Designing a nanobody against Pseudomonas SirB1

An exposed leucine, flanked by acidic side chains, marks a mostly helical site on the Pseudomonas protein SirB1, and all three binding loops of the starting nanobody meet around it. Every structure and change in binding described here is computed rather than measured.

Target sequence: MIRQFGPTMQLRAEHMTRATPTSMLQRLSRNLRHLHQINDDFLAALKDADRIVELGQATSGDHLARASLYQLLECPQAERFDLERALLLSEDPLQRIELAERLSRLPANHSVH

Starting nanobody: QVKLQESGGGLVQPGESLTLSCAVSVRNGRIGIMGWYRQAPGKQREMVASITRYGTAIYLDSVKGRFTVSRDNTKNTVKLQMNSLKPEDTAIYYCNARSGFTDPNDRYWGQGTQVTVSS

Numbering runs sequentially along each chain, not by an antibody scheme. Replacements are always in the binder, and each round starts from the best design so far.

Binder I33 rests on target L94 and E98, while binder R98 touches L94 and forms a salt bridge with target D92. Is binding preserved, improved, or reduced following I33K+R98Y? Greatly reduced, in the prediction. No reliable bound arrangement emerges. Placing a charge against leucine and removing a salt bridge could both contribute.

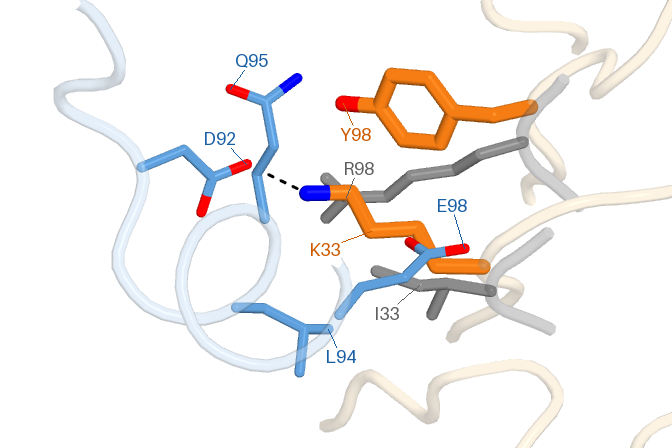
I33K+R98Y near target D92, L94 and E98, with old side chains gray, new ones orange and target residues blue. The close-ups each come from a single predicted structure, whose polar contacts are dashed; the text follows the consensus of the predictions, so the two can differ.

Binder R53 holds target E98 through a salt bridge and a backbone hydrogen bond, and I33 leans on the same glutamate. Does binding survive I33H+R53N intact? No, it is predicted to weaken sharply. The variant cannot be placed with confidence, perhaps because histidine suits the leucine patch poorly or asparagine lacks arginine's charge.

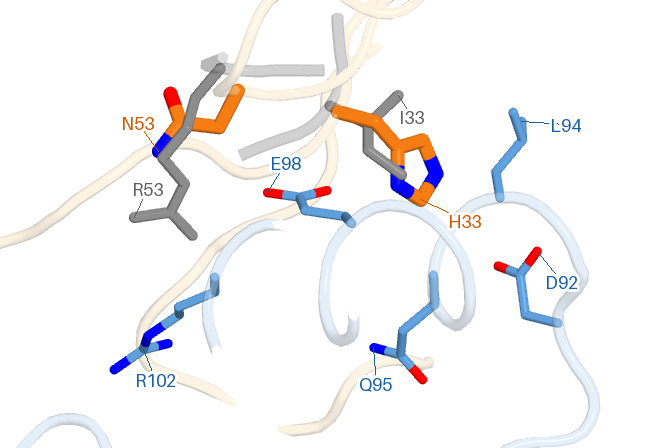
I33H+R53N near target L94, E98 and R102.

Binder G32 only grazes target E98, whereas R98 pairs with target D92. Does the G32F+R98N variant bind less well than the starting design? Yes, it is expected to bind far less well. Its position is uncertain, so crowding by the ring and loss of the charge pair remain possible explanations.

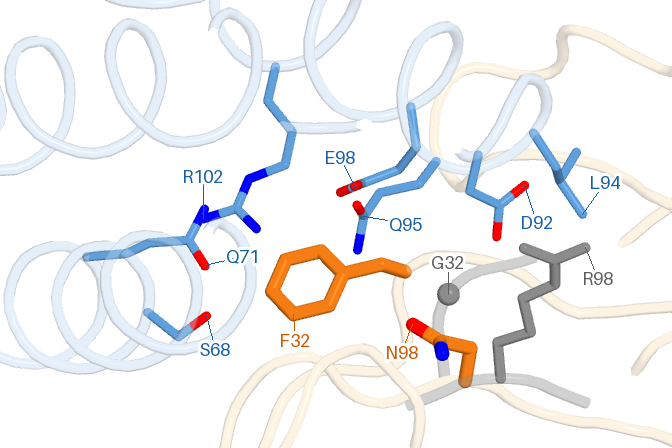
G32F+R98N near target D92, L94 and E98.

Binder T102 skims target Q37, L64 and A65, and N105 has no steady partner. Is binding preserved, improved, or reduced following T102I+N105D? Improved, as modelled, and both replacements carry forward. I102 packs against target H34, while D105 just reaches target G61. Binder F101 gains target F42 and L69 and switches its backbone hydrogen bond from target S68 to Q37. The loop may be better seated, though neither replacement can take sole credit.

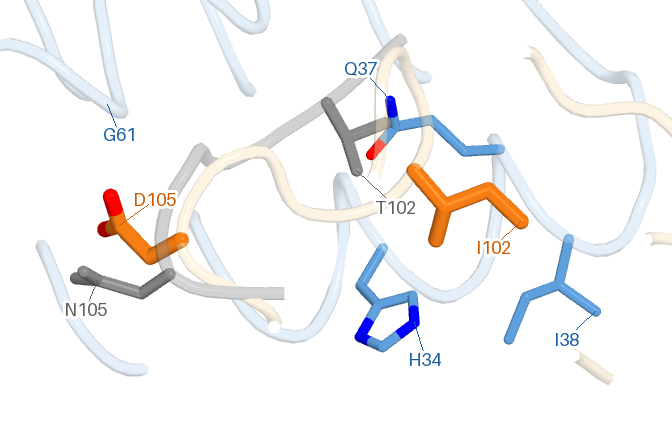
T102I+N105D near target H34, Q37 and G61, with the old binder laid onto the new pose.

Binder G32 and G100 brush target E98 and S68 respectively, and I58 lies against target L94 and I97. Does binding survive G32P+I58K+G100D intact? Yes, and it is predicted to improve, so all three join the best design so far. P32 packs against E98, and K58 keeps L94. D100 touches target L64, makes a backbone hydrogen bond to S68 and forms a salt bridge with target R102. That charge pair may help, as may stiffer loops with fewer glycines.

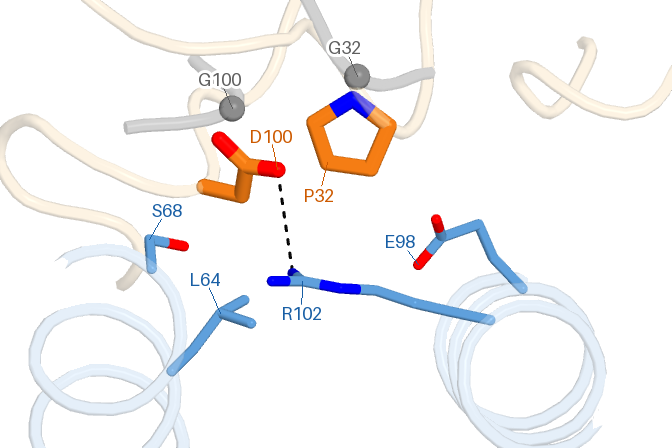
G100D and G32P near target L64, S68, E98 and R102.

Binder S50 hardly meets target L94, Y54 spreads over target E98, E101, R102 and R105, and D100 pairs with R102. Does S50G+Y54L+D100G bind less well than the best design so far? Yes, less well, by prediction. L54 reaches only E101 and R105, G100 keeps only the backbone bond, and binder R53 loses its salt bridge. Reduced coverage and charge pairing probably share the blame.

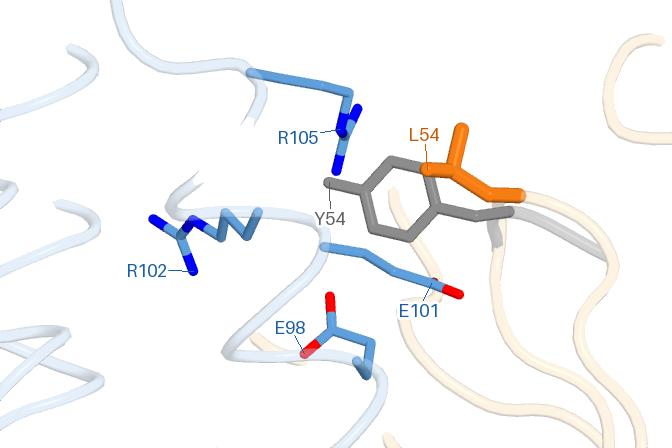
Y54L beside target E98, E101, R102 and R105.

Binder N28 hydrogen bonds to target D40, and R107 forms a salt bridge with target D92. Is binding preserved, improved, or reduced following N28Y+R107D? Predicted binding is reduced. Y28 lies against target D40, F42 and L72, but D107 finds no lasting partner. The added packing apparently cannot repay the lost polar contacts.

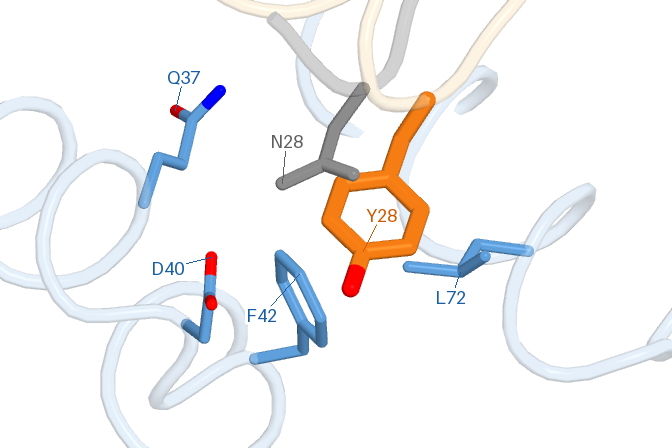
N28Y beside target D40, F42 and L72.

Binder I33 now touches target L94 and Q95, and P104 nestles against target G61, L64 and A65. Does binding survive I33A+P104R intact? No, computed binding weakens greatly, with no dependable complex. Alanine may leave a gap, and arginine may be too long for the place proline fills.

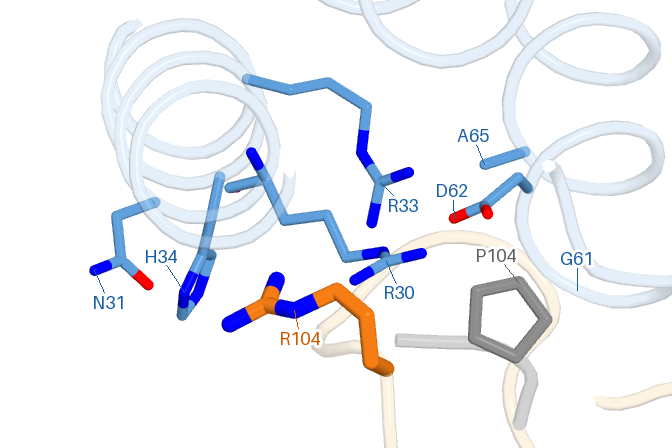
P104R near target R33, H34, G61 and A65, with the variant laid onto the earlier design's pose.

Binder R98 pairs with target D92, F101 sits among target Q37, F42, S68, L69 and L72, and D105 hydrogen bonds to target T59 and the G61 backbone. Does R98Q+F101L+D105T bind less well than the best design so far? Yes, far less well, as modelled. Q98 loses the salt bridge, L101 retains only Q37 and S68, and T105 has no stable contact. The cost probably reflects several losses together.

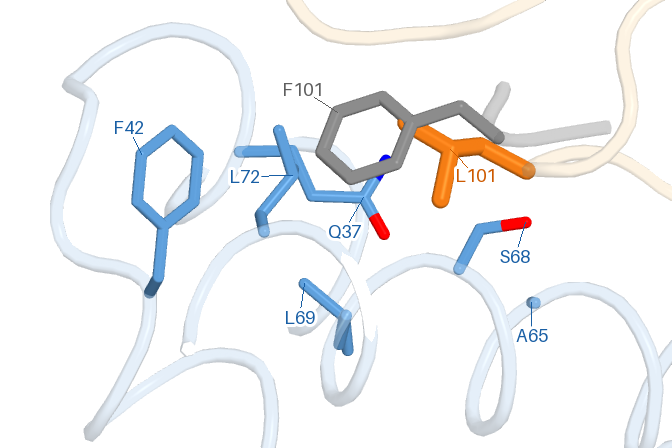
F101L among target Q37, F42, S68, L69 and L72.

This round also changes F101 in its pocket, along with N28, bonded to target D40, and S50, at the edge of target L94. Is binding preserved, improved, or reduced following N28S+S50N+F101Y? Reduced, according to the prediction. N50 gains packing against L94, but S28 releases D40 and Y101 keeps only its backbone bond to target Q37. The largely nonpolar pocket may not accommodate the added hydroxyl.

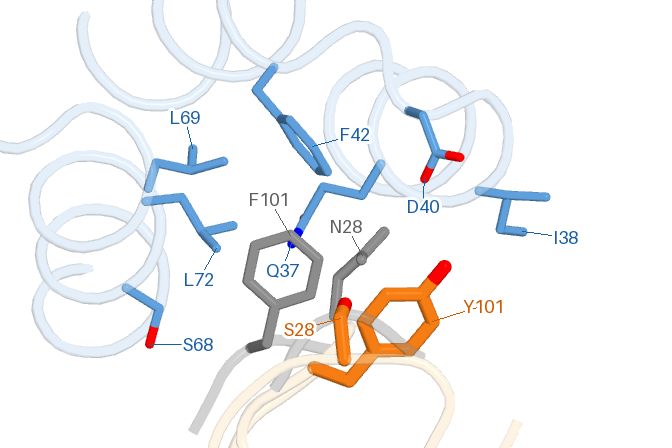
F101Y and N28S near target Q37, D40, F42 and L72.

Binder S50 makes little contact with target L94, while D105 bonds to target T59 and G61. Does binding survive S50Y+D105E intact? No, it is expected to weaken greatly. Y50 meets L94, but binder T52 loses that contact, and E105 touches G61 without either hydrogen bond. Glutamate may overreach despite its matching charge, and the ring may displace its neighbours.

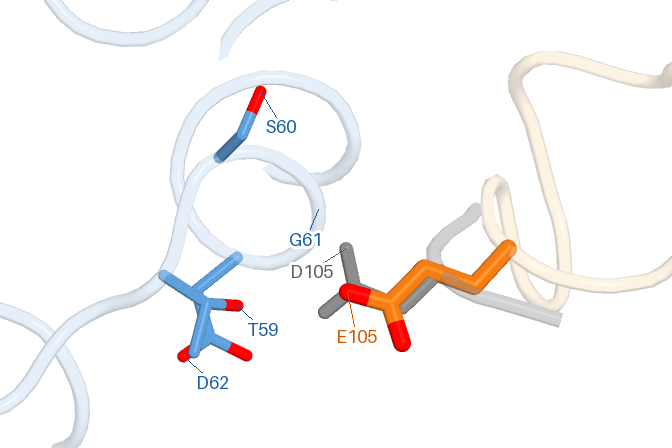
D105E beside target T59, S60, G61 and D62.

Binder Y54 covers target E98, E101, R102 and R105, and K58 rests on target L94. Does Y54F+K58I bind less well than the best design so far? Yes, the predicted loss is large. Both new side chains keep the same partners, so local contacts do not explain it. Farther away, binder D105 loses its hydrogen bonds and I102 leaves target Q37, which suggests a shifted fit.

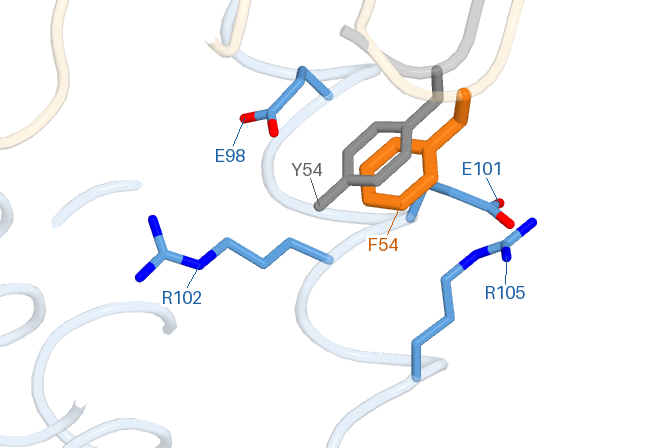
Y54F beside target E98, E101, R102 and R105.

Binder R53 pairs with target E98 and D105 bonds to target T59 and G61, yet each lies near a like charge, target R102 and D62 respectively. Is binding preserved, improved, or reduced following R53S+D105N? Computed binding is reduced. S53 hydrogen bonds to E98 and binder R30 takes over the salt bridge, itself nearing R102, while N105 only grazes G61. The original contacts seem worth their repulsion.

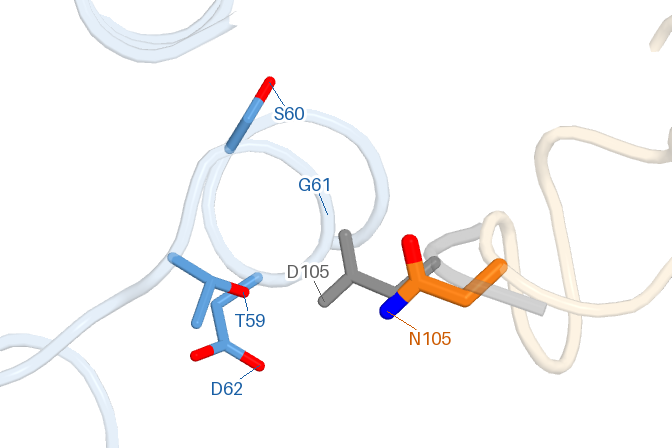
D105N beside target T59, G61 and D62.

Binder R27 engages target D40 and the I38 backbone, Y54 covers the helix around target E101, and R98 pairs with target D92. Does binding survive R27P+Y54N+R98Y intact? No, predicted binding falls steeply. No trustworthy placement is found, plausibly because every loop gives up a contact residue at once.

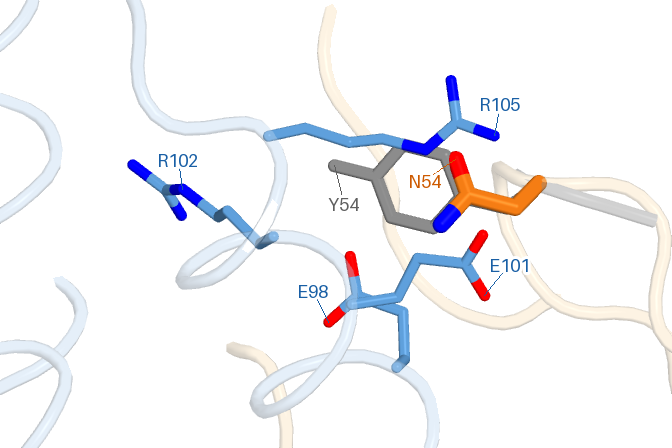
Y54N near target E98, E101, R102 and R105, with the variant laid onto the earlier design's pose.

Binder D100 and D103 form salt bridges with target R102 and R33 respectively. Does D100F+D103E bind less well than the best design so far? Yes, much less well in the model. F100 packs against target L64 and Q95, while E103 merely brushes target R30. Both salt bridges and the backbone bond to target S68 disappear, and nonpolar bulk seems a poor substitute.

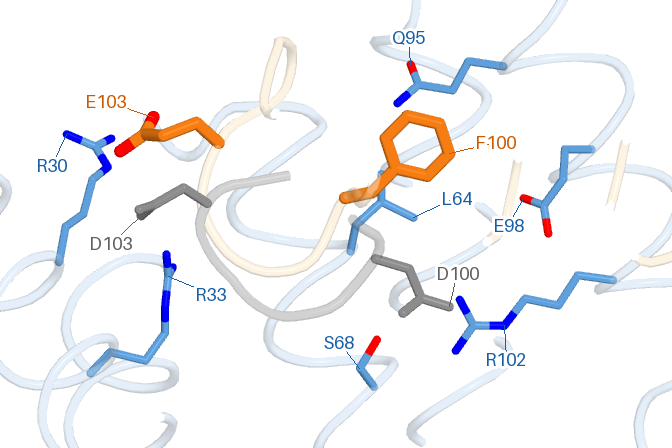
D100F+D103E near target R30, R33, L64, Q95 and R102.

Binder K58 touches target L94, D105 bonds to target T59 and G61, and R107 pairs with target D92. Is binding preserved, improved, or reduced following K58V+D105N+R107H? Reduced, by prediction. V58 scarcely reaches L94, N105 bonds instead to target Q95, and H107 has no steady partner. Histidine is probably too short and too rarely charged to stand in for arginine, though its share of the loss is unknown.

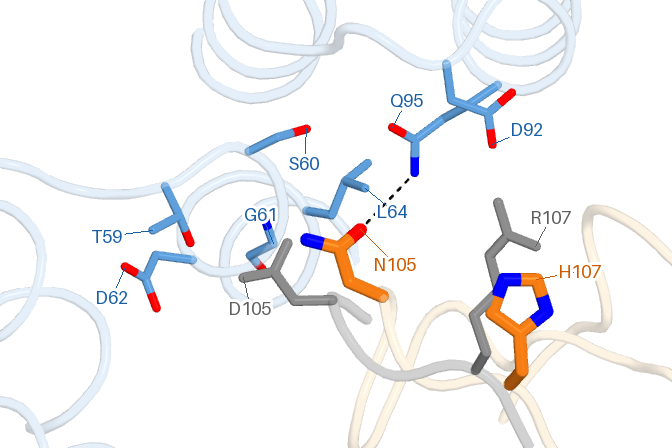
D105N and R107H near target T59, G61, D92 and Q95.

The best design overall carries G32P+I58K+G100D+T102I+N105D. It is predicted to bind far better than the starting nanobody, with a confidently modelled interface.

Final sequence: QVKLQESGGGLVQPGESLTLSCAVSVRNGRIPIMGWYRQAPGKQREMVASITRYGTAKYLDSVKGRFTVSRDNTKNTVKLQMNSLKPEDTAIYYCNARSDFIDPDDRYWGQGTQVTVSS

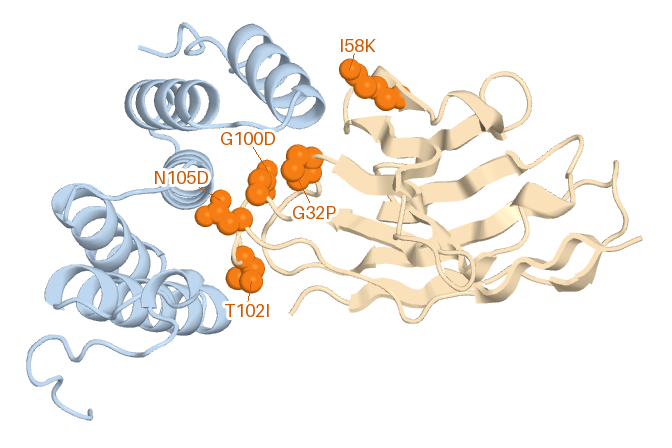
The final complex, with the target pale blue, the binder pale orange and side chains that differ from the start as orange spheres.

The predictions favor a binder that combines fitted packing with well-placed charges. For packing, that means isoleucine at 33 against target L94, tyrosine at 54 across the E98 to R105 stretch, phenylalanine at 101 among target F42, L69 and L72, and compact nonpolar residues at 32, 102 and 104. For charge, it means arginines at 98 and 107 facing target D92, with others at 53 and 27 facing target E98 and D40. Aspartates at 100 and 103 meet target R102 and R33, and another at 105 reaches target T59 and G61.

The predictions disfavor variants that remove these charge pairs, lengthen the aspartates or alter the aromatic side chains, even conservatively. Because every round changes several residues, each single-position preference remains an inference.